The starting design was a nanobody modelled against a DUF2284 domain-containing protein from Bacteroidales.

Target sequence: MEFHPCYTAEDFTASLPVSDYIARFRDVERIGNYCLACPNYGRSWGCPPFRFDVGEYFAEYTSALLVATKITPLVPNLPISDSMTLIRTERIRLEQRLLEMEHQYDGRAFTYVGSCLYCPKGTCTRTDGKPCRHPDLVRPSLEACGFDIVRTTSELFGIELKWGEEGRLPEYLTLVCGFFHNADNVIWNG

Starting nanobody: QLQLVETGGGLVKPGGSLRLSCVVSGFTISSYSMAWVRQAPGKELEWVSSIDGDDGDTYYEDSVKGRFTISTDNAKNTLYLQMSSLKPEDTAVYYCARHDFSFGIANGAHWGQGTQVTVSS

Co-folded model of the target and the binder:
Amino acid sequence: MEFHPCYTAEDFTASLPVSDYIARFRDVERIGNYCLACPNYGRSWGCPPFRFDVGEYFAEYTSALLVATKITPLVPNLPISDSMTLIRTERIRLEQRLLEMEHQYDGRAFTYVGSCLYCPKGTCTRTDGKPCRHPDLVRPSLEACGFDIVRTTSELFGIELKWGEEGRLPEYLTLVCGFFHNADNVIWNG
Amino acid sequence: QLQLVETGGGLVKPGGSLRLSCVVSGFTISSYSMAWVRQAPGKELEWVSSIDGDDGDTYYEDSVKGRFTISTDNAKNTLYLQMSSLKPEDTAVYYCARHDFSFGIANGAHWGQGTQVTVSS
Repeated sequence: MEFHPCYTAEDFTASLPVSDYIARFRDVERIGNYCLACPNYGRSWGCPPFRFDVGEYFAEYTSALLVATKITPLVPNLPISDSMTLIRTERIRLEQRLLEMEHQYDGRAFTYVGSCLYCPKGTCTRTDGKPCRHPDLVRPSLEACGFDIVRTTSELFGIELKWGEEGRLPEYLTLVCGFFHNADNVIWNG
Repeated sequence: QLQLVETGGGLVKPGGSLRLSCVVSGFTISSYSMAWVRQAPGKELEWVSSIDGDDGDTYYEDSVKGRFTISTDNAKNTLYLQMSSLKPEDTAVYYCARHDFSFGIANGAHWGQGTQVTVSS
């Protein structure tokens, strides 16, 4: 059990065939257009446009493990600017476990959540046309690959995604990551 | 009800200037990342510029850098795009967009109806 002085965190998992997840939750055009409004579009190696065919990437795997982490601040109405600091410990935990699982189960993690974890803000080498400093660690997000995360969380986990209002954080934050694989008995113990 | 209404487009000669405005209602502009996105005739949507809701930092597509300036007026709940040294290739419909800032998850965007900018001799 980890103690966090300013929030609680709970992990939820769901598994389904990759073919079902793609058929039910992927809409490349609609979800991809949301990325155009994001300040990281074309500016981070973890964000679109990608230099590889994402759809062919999914053809290797038969099973998807989805992980949602619900983070509930103990103090209500924190400033929205605190969001990346507030979620950082959980992002590190989730990313470390998911990257470890790539080796353990010979699979693929989807871990990017909003910003790069490995480089200071505004310093991504993509803006200078140079290779990523951490290519062995950086992975795309599910939504950057065209997956509808609002529907994923509501339909698979029963969690309504919430947005900040009036410059304040919502009641809880939800991080969604993925792991695609061909293994028989993947165990989440992150 | 969320609304984003773009104005300020028009016909301008190469080298000219325009200022686009996006008046928003139903939310506070300073609480969100905002973007300008454009679509030239027969082309796909293209990101132009963003202002980050976290710290107010601004970002620009390479071809407009140094010519376009994104800004906000929080008292008027309005986003601007000041365009200078306009070129024929800047001809497009320009859309104002709110990034739905869900703590690292790109869940959606809200778009205006767009305003036409035509740069022609």

All structures and binding changes were computed, not measured. Numbering runs sequentially along each chain and follows no antibody scheme.

The nanobody's CDR3 loop lay across a largely hydrophobic target surface that included I80, I149, W163 and L169. Its CDR2 aspartates formed salt bridges with target K121, while framework residues L45 and W47 rested against target L36. This design was the first parent sequence, a role that passed to any candidate predicted to bind better.

## Candidate 1

Binder S31 grazed target I80 and G167, and framework A97 grazed target A37. Introducing S to R at position 31 and A to R at position 97 was predicted to lower binding. No reliable pose emerged, so contacts could not explain the loss.

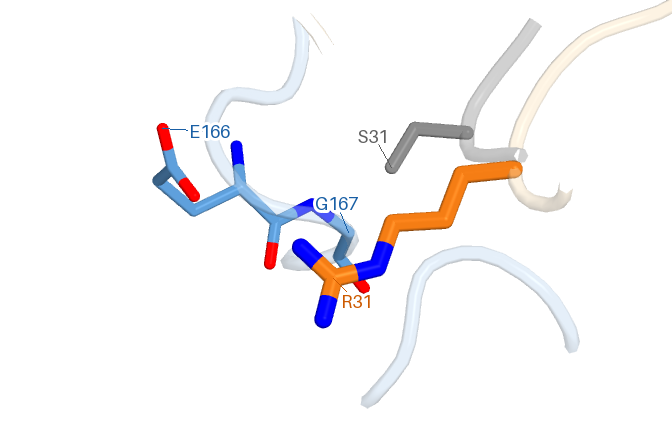
S to R at position 31 is shown near E166 and G167, with the old side chain gray, the new one orange and target residues blue. In every panel, a dashed line is a polar contact in that particular model; the discussion ignores those that don't recur across predictions.

## Candidate 2

The replacement H to I at position 99 altered a CDR3 residue lying against target A37 and C38. If it was made, the nanobody was expected to bind worse. The complex could not be placed with confidence, but histidine's flat, polar ring may suit this site better than a branched hydrocarbon.

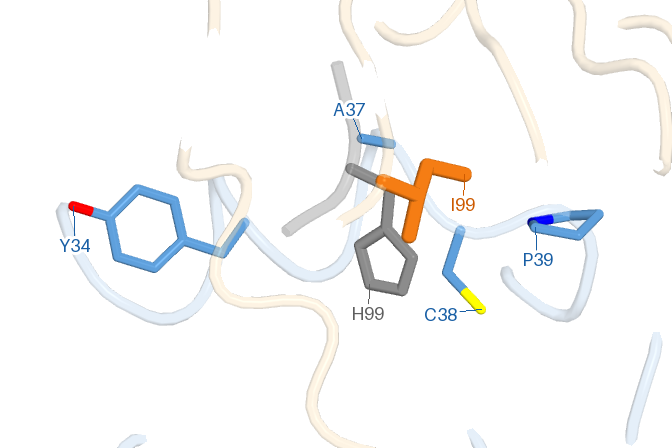
H to I at position 99 is shown with target Y34, A37, C38 and P39.

## Candidate 3

G to T at position 108 added a side chain where CDR3 only brushed target Y34. In the model, this mutant looked like a wash, and it was not kept. Threonine met target Y34 and W163, and CDR1 gained hydrogen bonds to target E166, without evident benefit.

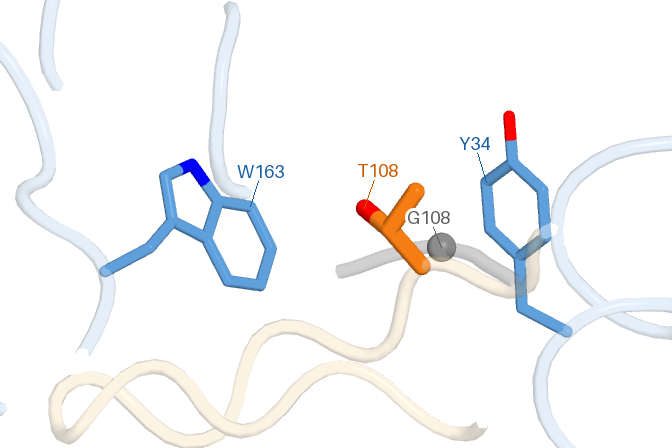
G to T at position 108 is shown with target Y34 and W163.

## Candidate 4

Binder S50 in CDR2 touched target P39, and I105 in CDR3 touched target I149. Introducing S to E at position 50 and I to K at position 105 was predicted to weaken binding. The pose was uncertain; either new charge may have been costly beside these nonpolar residues.

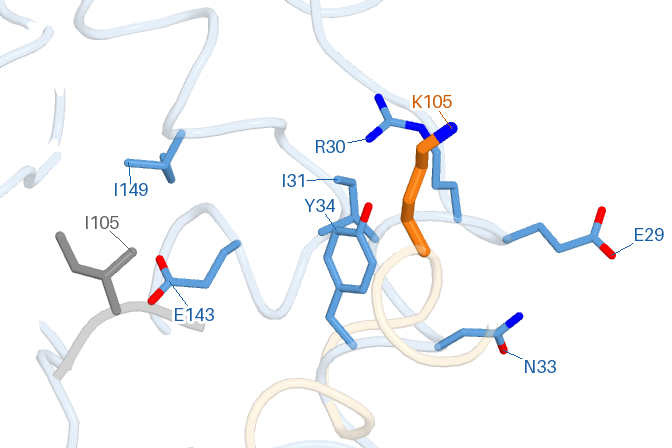
I to K at position 105 is overlaid on the parent's pose, near target Y34, E143 and I149.

## Candidate 5

F to S at position 101 accompanied F to Y at position 103. Both CDR3 phenylalanines contacted target I80, and F103 also reached target S83, W163, L169, P170 and L173. With both replaced, the nanobody was expected to bind better, and this became the parent sequence.

S101 only skimmed target W163 and G164, while Y103 lay against target I80, S83, G164 and L169. Binder N107 gained hydrogen bonds to target E143, although binder Y32 lost one to target G164. Shedding one ring may have let the loop resettle, but neither replacement was tested alone.

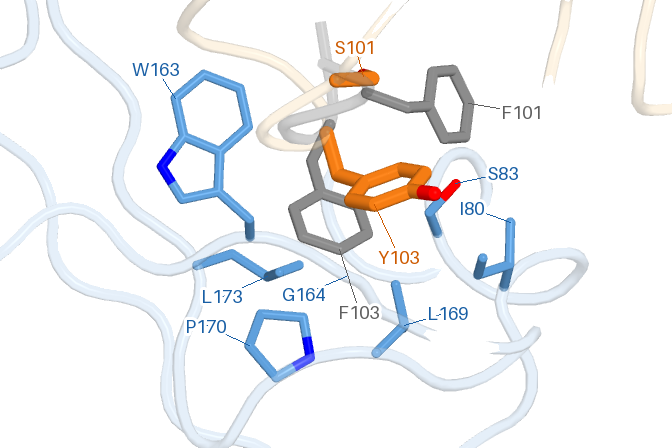
F to S at position 101 and F to Y at position 103 are shown with target I80, S83, W163, G164 and L169.

## Candidate 6

A to I at position 109 enlarged a CDR3 residue resting on target Y34. The modelled mutant looked like a step backward. Isoleucine additionally reached target A37, but binder H99 lost target P39 and binder S102 lost target L161, suggesting that the bulk displaced the loop.

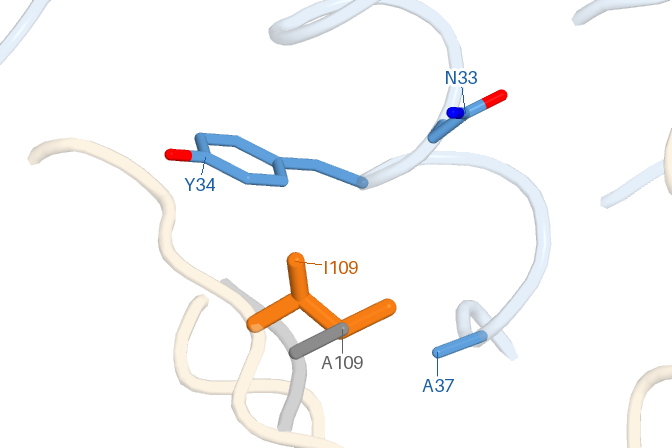
A to I at position 109 is shown with target N33, Y34 and A37.

## Candidate 7

Framework A97 scarcely reached target A37, while binder Y103 occupied the patch around target I80 and L169. Introducing A to L at position 97 and Y to W at position 103 lowered predicted binding. Leucine pressed against target A37 and tryptophan added target P170 and L173. However, binder A35 and W47 lost target A37 and L36, respectively, so the larger residues may have disturbed the existing fit.

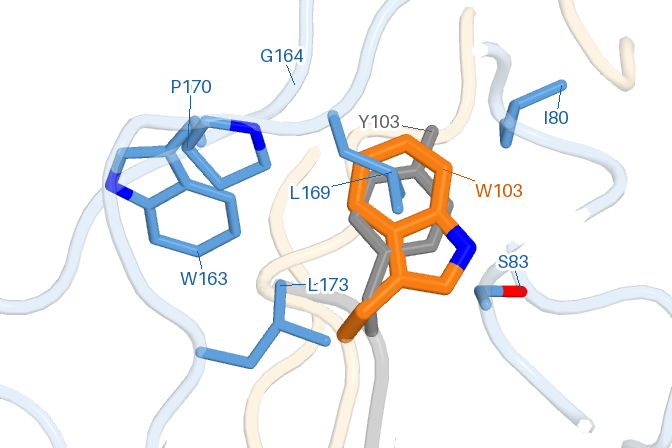
Y to W at position 103 is shown with target I80, L169, P170 and L173.

## Candidate 8

I to V at position 105 shortened a CDR3 side chain that now contacted target I149, L161, T174 and V176. Once it was made, the nanobody was expected to bind better, and the replacement was carried forward. Valine retained only target I149 and V176, hinting that isoleucine had been crowded.

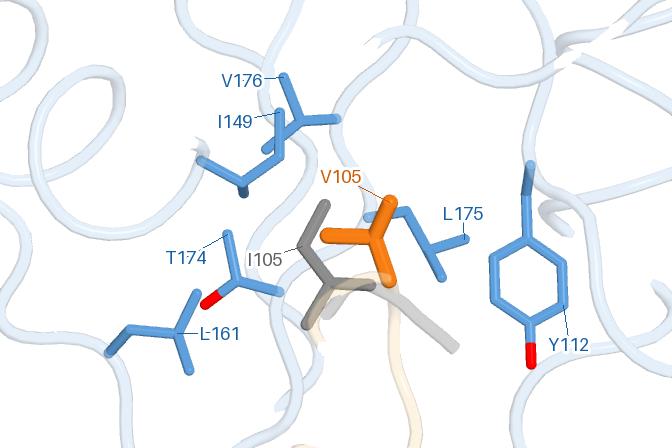
I to V at position 105 is shown with target I149, L161, T174 and V176.

## Candidate 9

Y to W at position 59 was paired with V to G at position 105. The CDR2 tyrosine had leaned on target R43, and the valine on target I149 and V176. Computationally, the mutant looked like an improvement and became the parent sequence.

W59 covered target P39 and R43 and hydrogen-bonded to the backbone of target Y41. G105 lightly touched target V113, G114 and E143, and binder N107 gained target C38. The broader ring, a less crowded CDR3, or both may have helped.

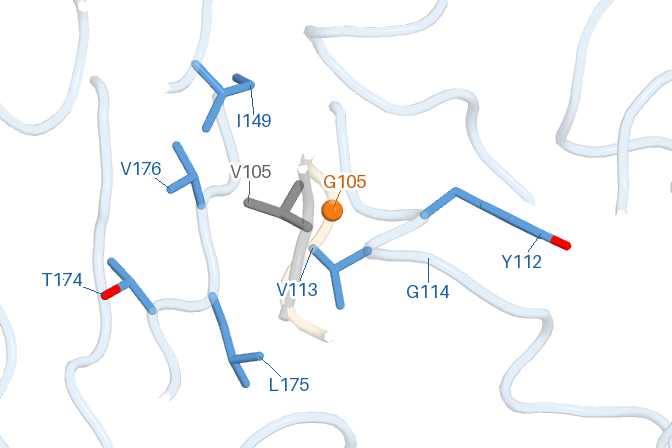
V to G at position 105 is shown with target V113, G114, I149 and V176.

## Candidate 10

In CDR3, N107 contacted target Y34 and C38 and hydrogen-bonded to target E143, while G108 brushed target Y34 and W163. Introducing N to E at position 107 and G to L at position 108 was predicted to lower binding sharply.

E107 kept the backbone bond but lost the side-chain bond, and its charge probably repelled target E143. Leucine settled against target Y34 and W163, and binder W59 lost its bond to target Y41. Either replacement could have contributed.

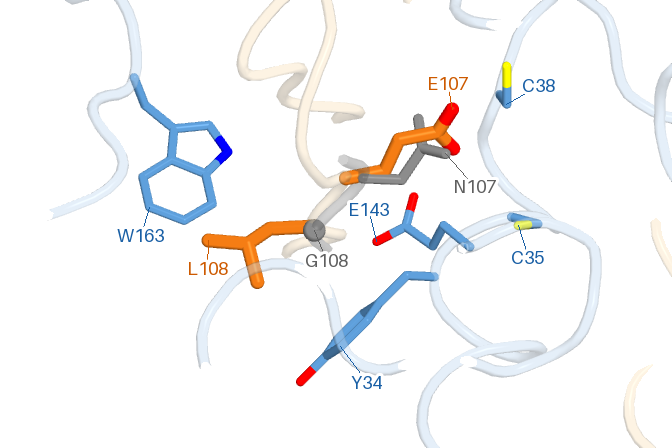
N to E at position 107 and G to L at position 108 are shown with target Y34, C38, E143 and W163.

## Candidate 11

N to Y at position 107 and G to F at position 108 altered the same pair, beside target E143, Y34 and W163. If both were made, the nanobody was expected to bind far worse. Y107 touched target C38 and V113 but lacked the side-chain bond to E143, and F108 met target Y34 and W163. Binder S101 lost a backbone bond to target G164, suggesting that the added rings distorted CDR3.

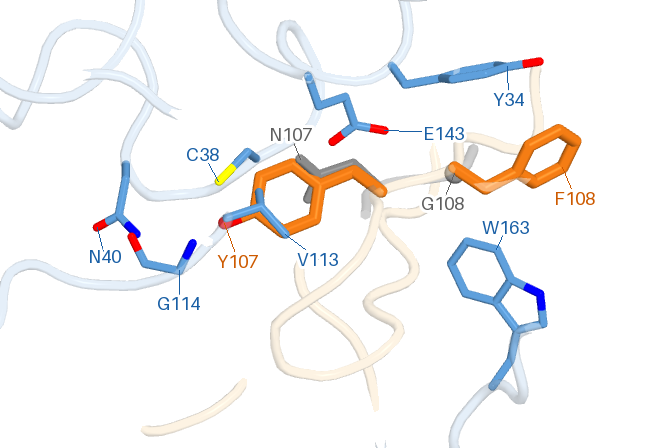
N to Y at position 107 and G to F at position 108 are shown with target Y34, V113, E143 and W163.

## Candidate 12

F to N at position 27 in CDR1 came with R to Y at position 98 in CDR3. The old residues had grazed target E166 and A37, respectively. The modelled mutant looked like a large step backward.

N27 hydrogen-bonded to the target backbone at G164, E166 and G167, while Y98 made no lasting contact. Binder T28 and S31 lost target E166, so one or both old residues may have supported the shape of CDR1.

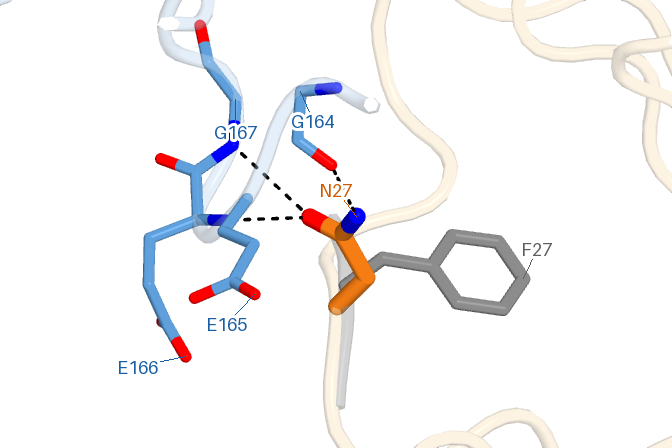
F to N at position 27 is shown near target G164 to G167, with the parent overlaid on the new pose.

## Candidate 13

Binder G108 lay at the edge of target Y34 and W163. Introducing G to P at position 108 greatly reduced predicted binding. Proline engaged both rings, and CDR3 gained bonds to target S83 and K162, but CDR1 lost contacts with target E166. Because threonine had been tolerated in an earlier parent, proline's constrained backbone was a plausible cause.

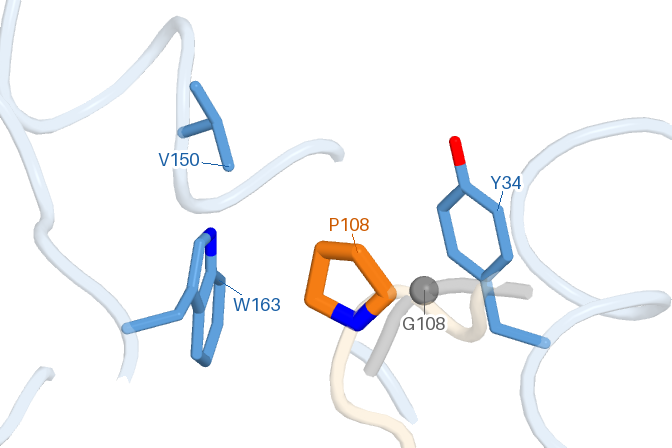
G to P at position 108 is shown with target Y34, V150 and W163.

## Candidate 14

S to W at position 102 enlarged a CDR3 residue tucked against target L161 and W163. With this replacement, the nanobody was expected to bind far worse. Tryptophan added target K162, but binder A106 lost target L161 and W163, as though the ring had pushed it aside.

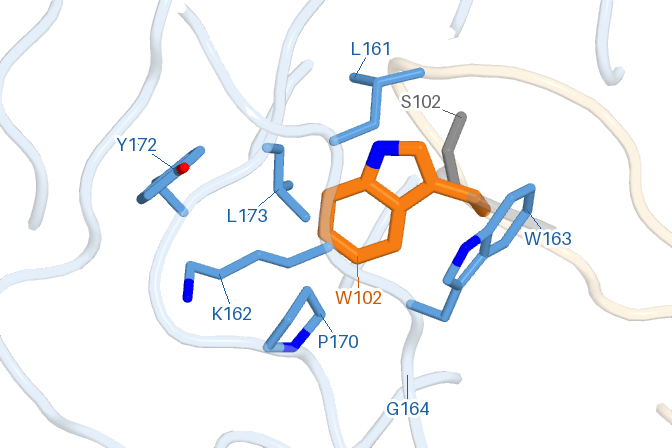
S to W at position 102 is shown with target L161, K162 and W163.

## Candidate 15

F to I at position 27 was combined with D to N at position 57. The phenylalanine had skimmed target E166, and the CDR2 aspartate had formed a salt bridge with target R43. In the prediction, this mutant looked like a major setback.

Neither new residue held a stable target contact, and binder T28 and S31 again lost target E166. Both the missing salt bridge and a shifted CDR1 may have mattered.

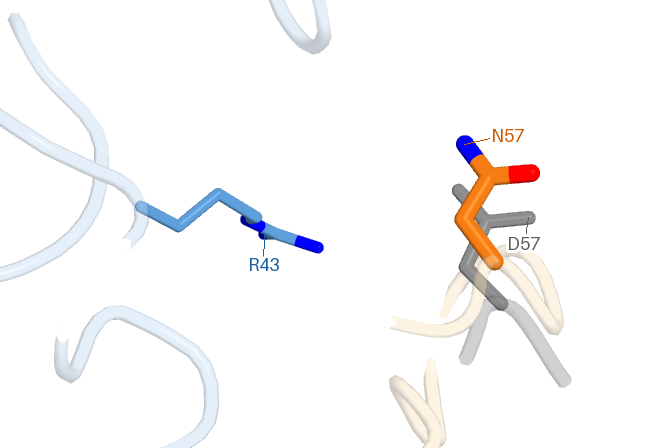
D to N at position 57 is shown with target R43.

## Candidate 16

In CDR3, H99 rested on target A37, C38 and P39, while G104 grazed target V113 and the strand from T174 to V176. Introducing H to R at position 99 and G to D at position 104 was predicted to weaken binding severely. No dependable pose was available to explain this, though larger, charged residues may not have fitted.

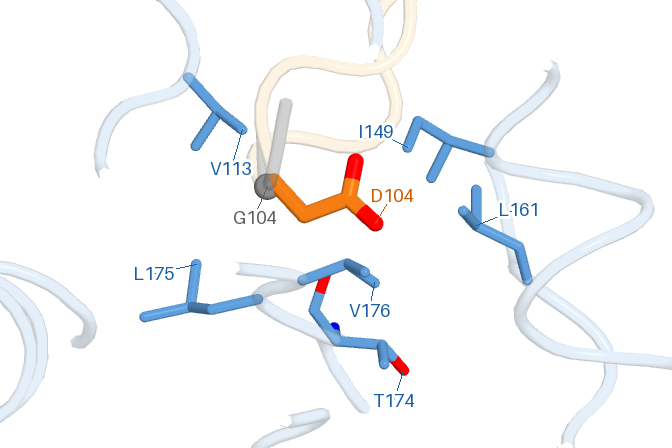
G to D at position 104 is shown with target V113, T174, L175 and V176.

## What the predictions favored

Candidate 9 was the best overall, with far better predicted binding than the start. It carried Y to W at position 59, F to S at position 101, F to Y at position 103 and I to G at position 105.

Final sequence: QLQLVETGGGLVKPGGSLRLSCVVSGFTISSYSMAWVRQAPGKELEWVSSIDGDDGDTWYEDSVKGRFTISTDNAKNTLYLQMSSLKPEDTAVYYCARHDSSYGGANGAHWGQGTQVTVSS

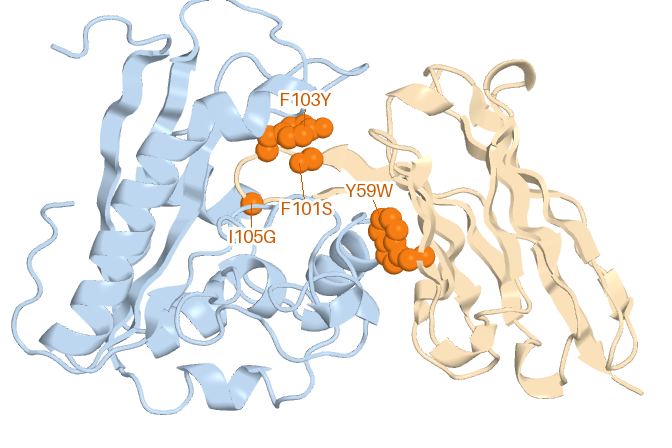
The final complex is shown with the target pale blue, the binder pale orange and side chains that differ from the start as orange spheres.

The predictions favored a CDR3 with a few anchors among small residues. The anchors were H99 against target A37 to P39, Y103 on the patch around target I80 and L169, and a neutral N107 hydrogen-bonding to target E143. Around them, the best design had serines at 101 and 102, glycines at 104, 105 and 108, and alanines at 106 and 109.

In CDR2, the favored arrangement placed aspartates opposite target K121 and R43, and a broad aromatic ring at 59 over target P39 and R43. Hydrophobic framework residues covered target L36, and T28 in CDR1 hydrogen-bonded to target E166, possibly supported by binder F27.

The predictions disfavored bulk at binder positions 102 and 109, isoleucine at 99 and proline at 108. Paired replacements also cautioned against charge beside nonpolar patches, an acid facing target E143, and removing binder F27 or D57. Larger side chains often gained contacts of their own while others were lost across the interface.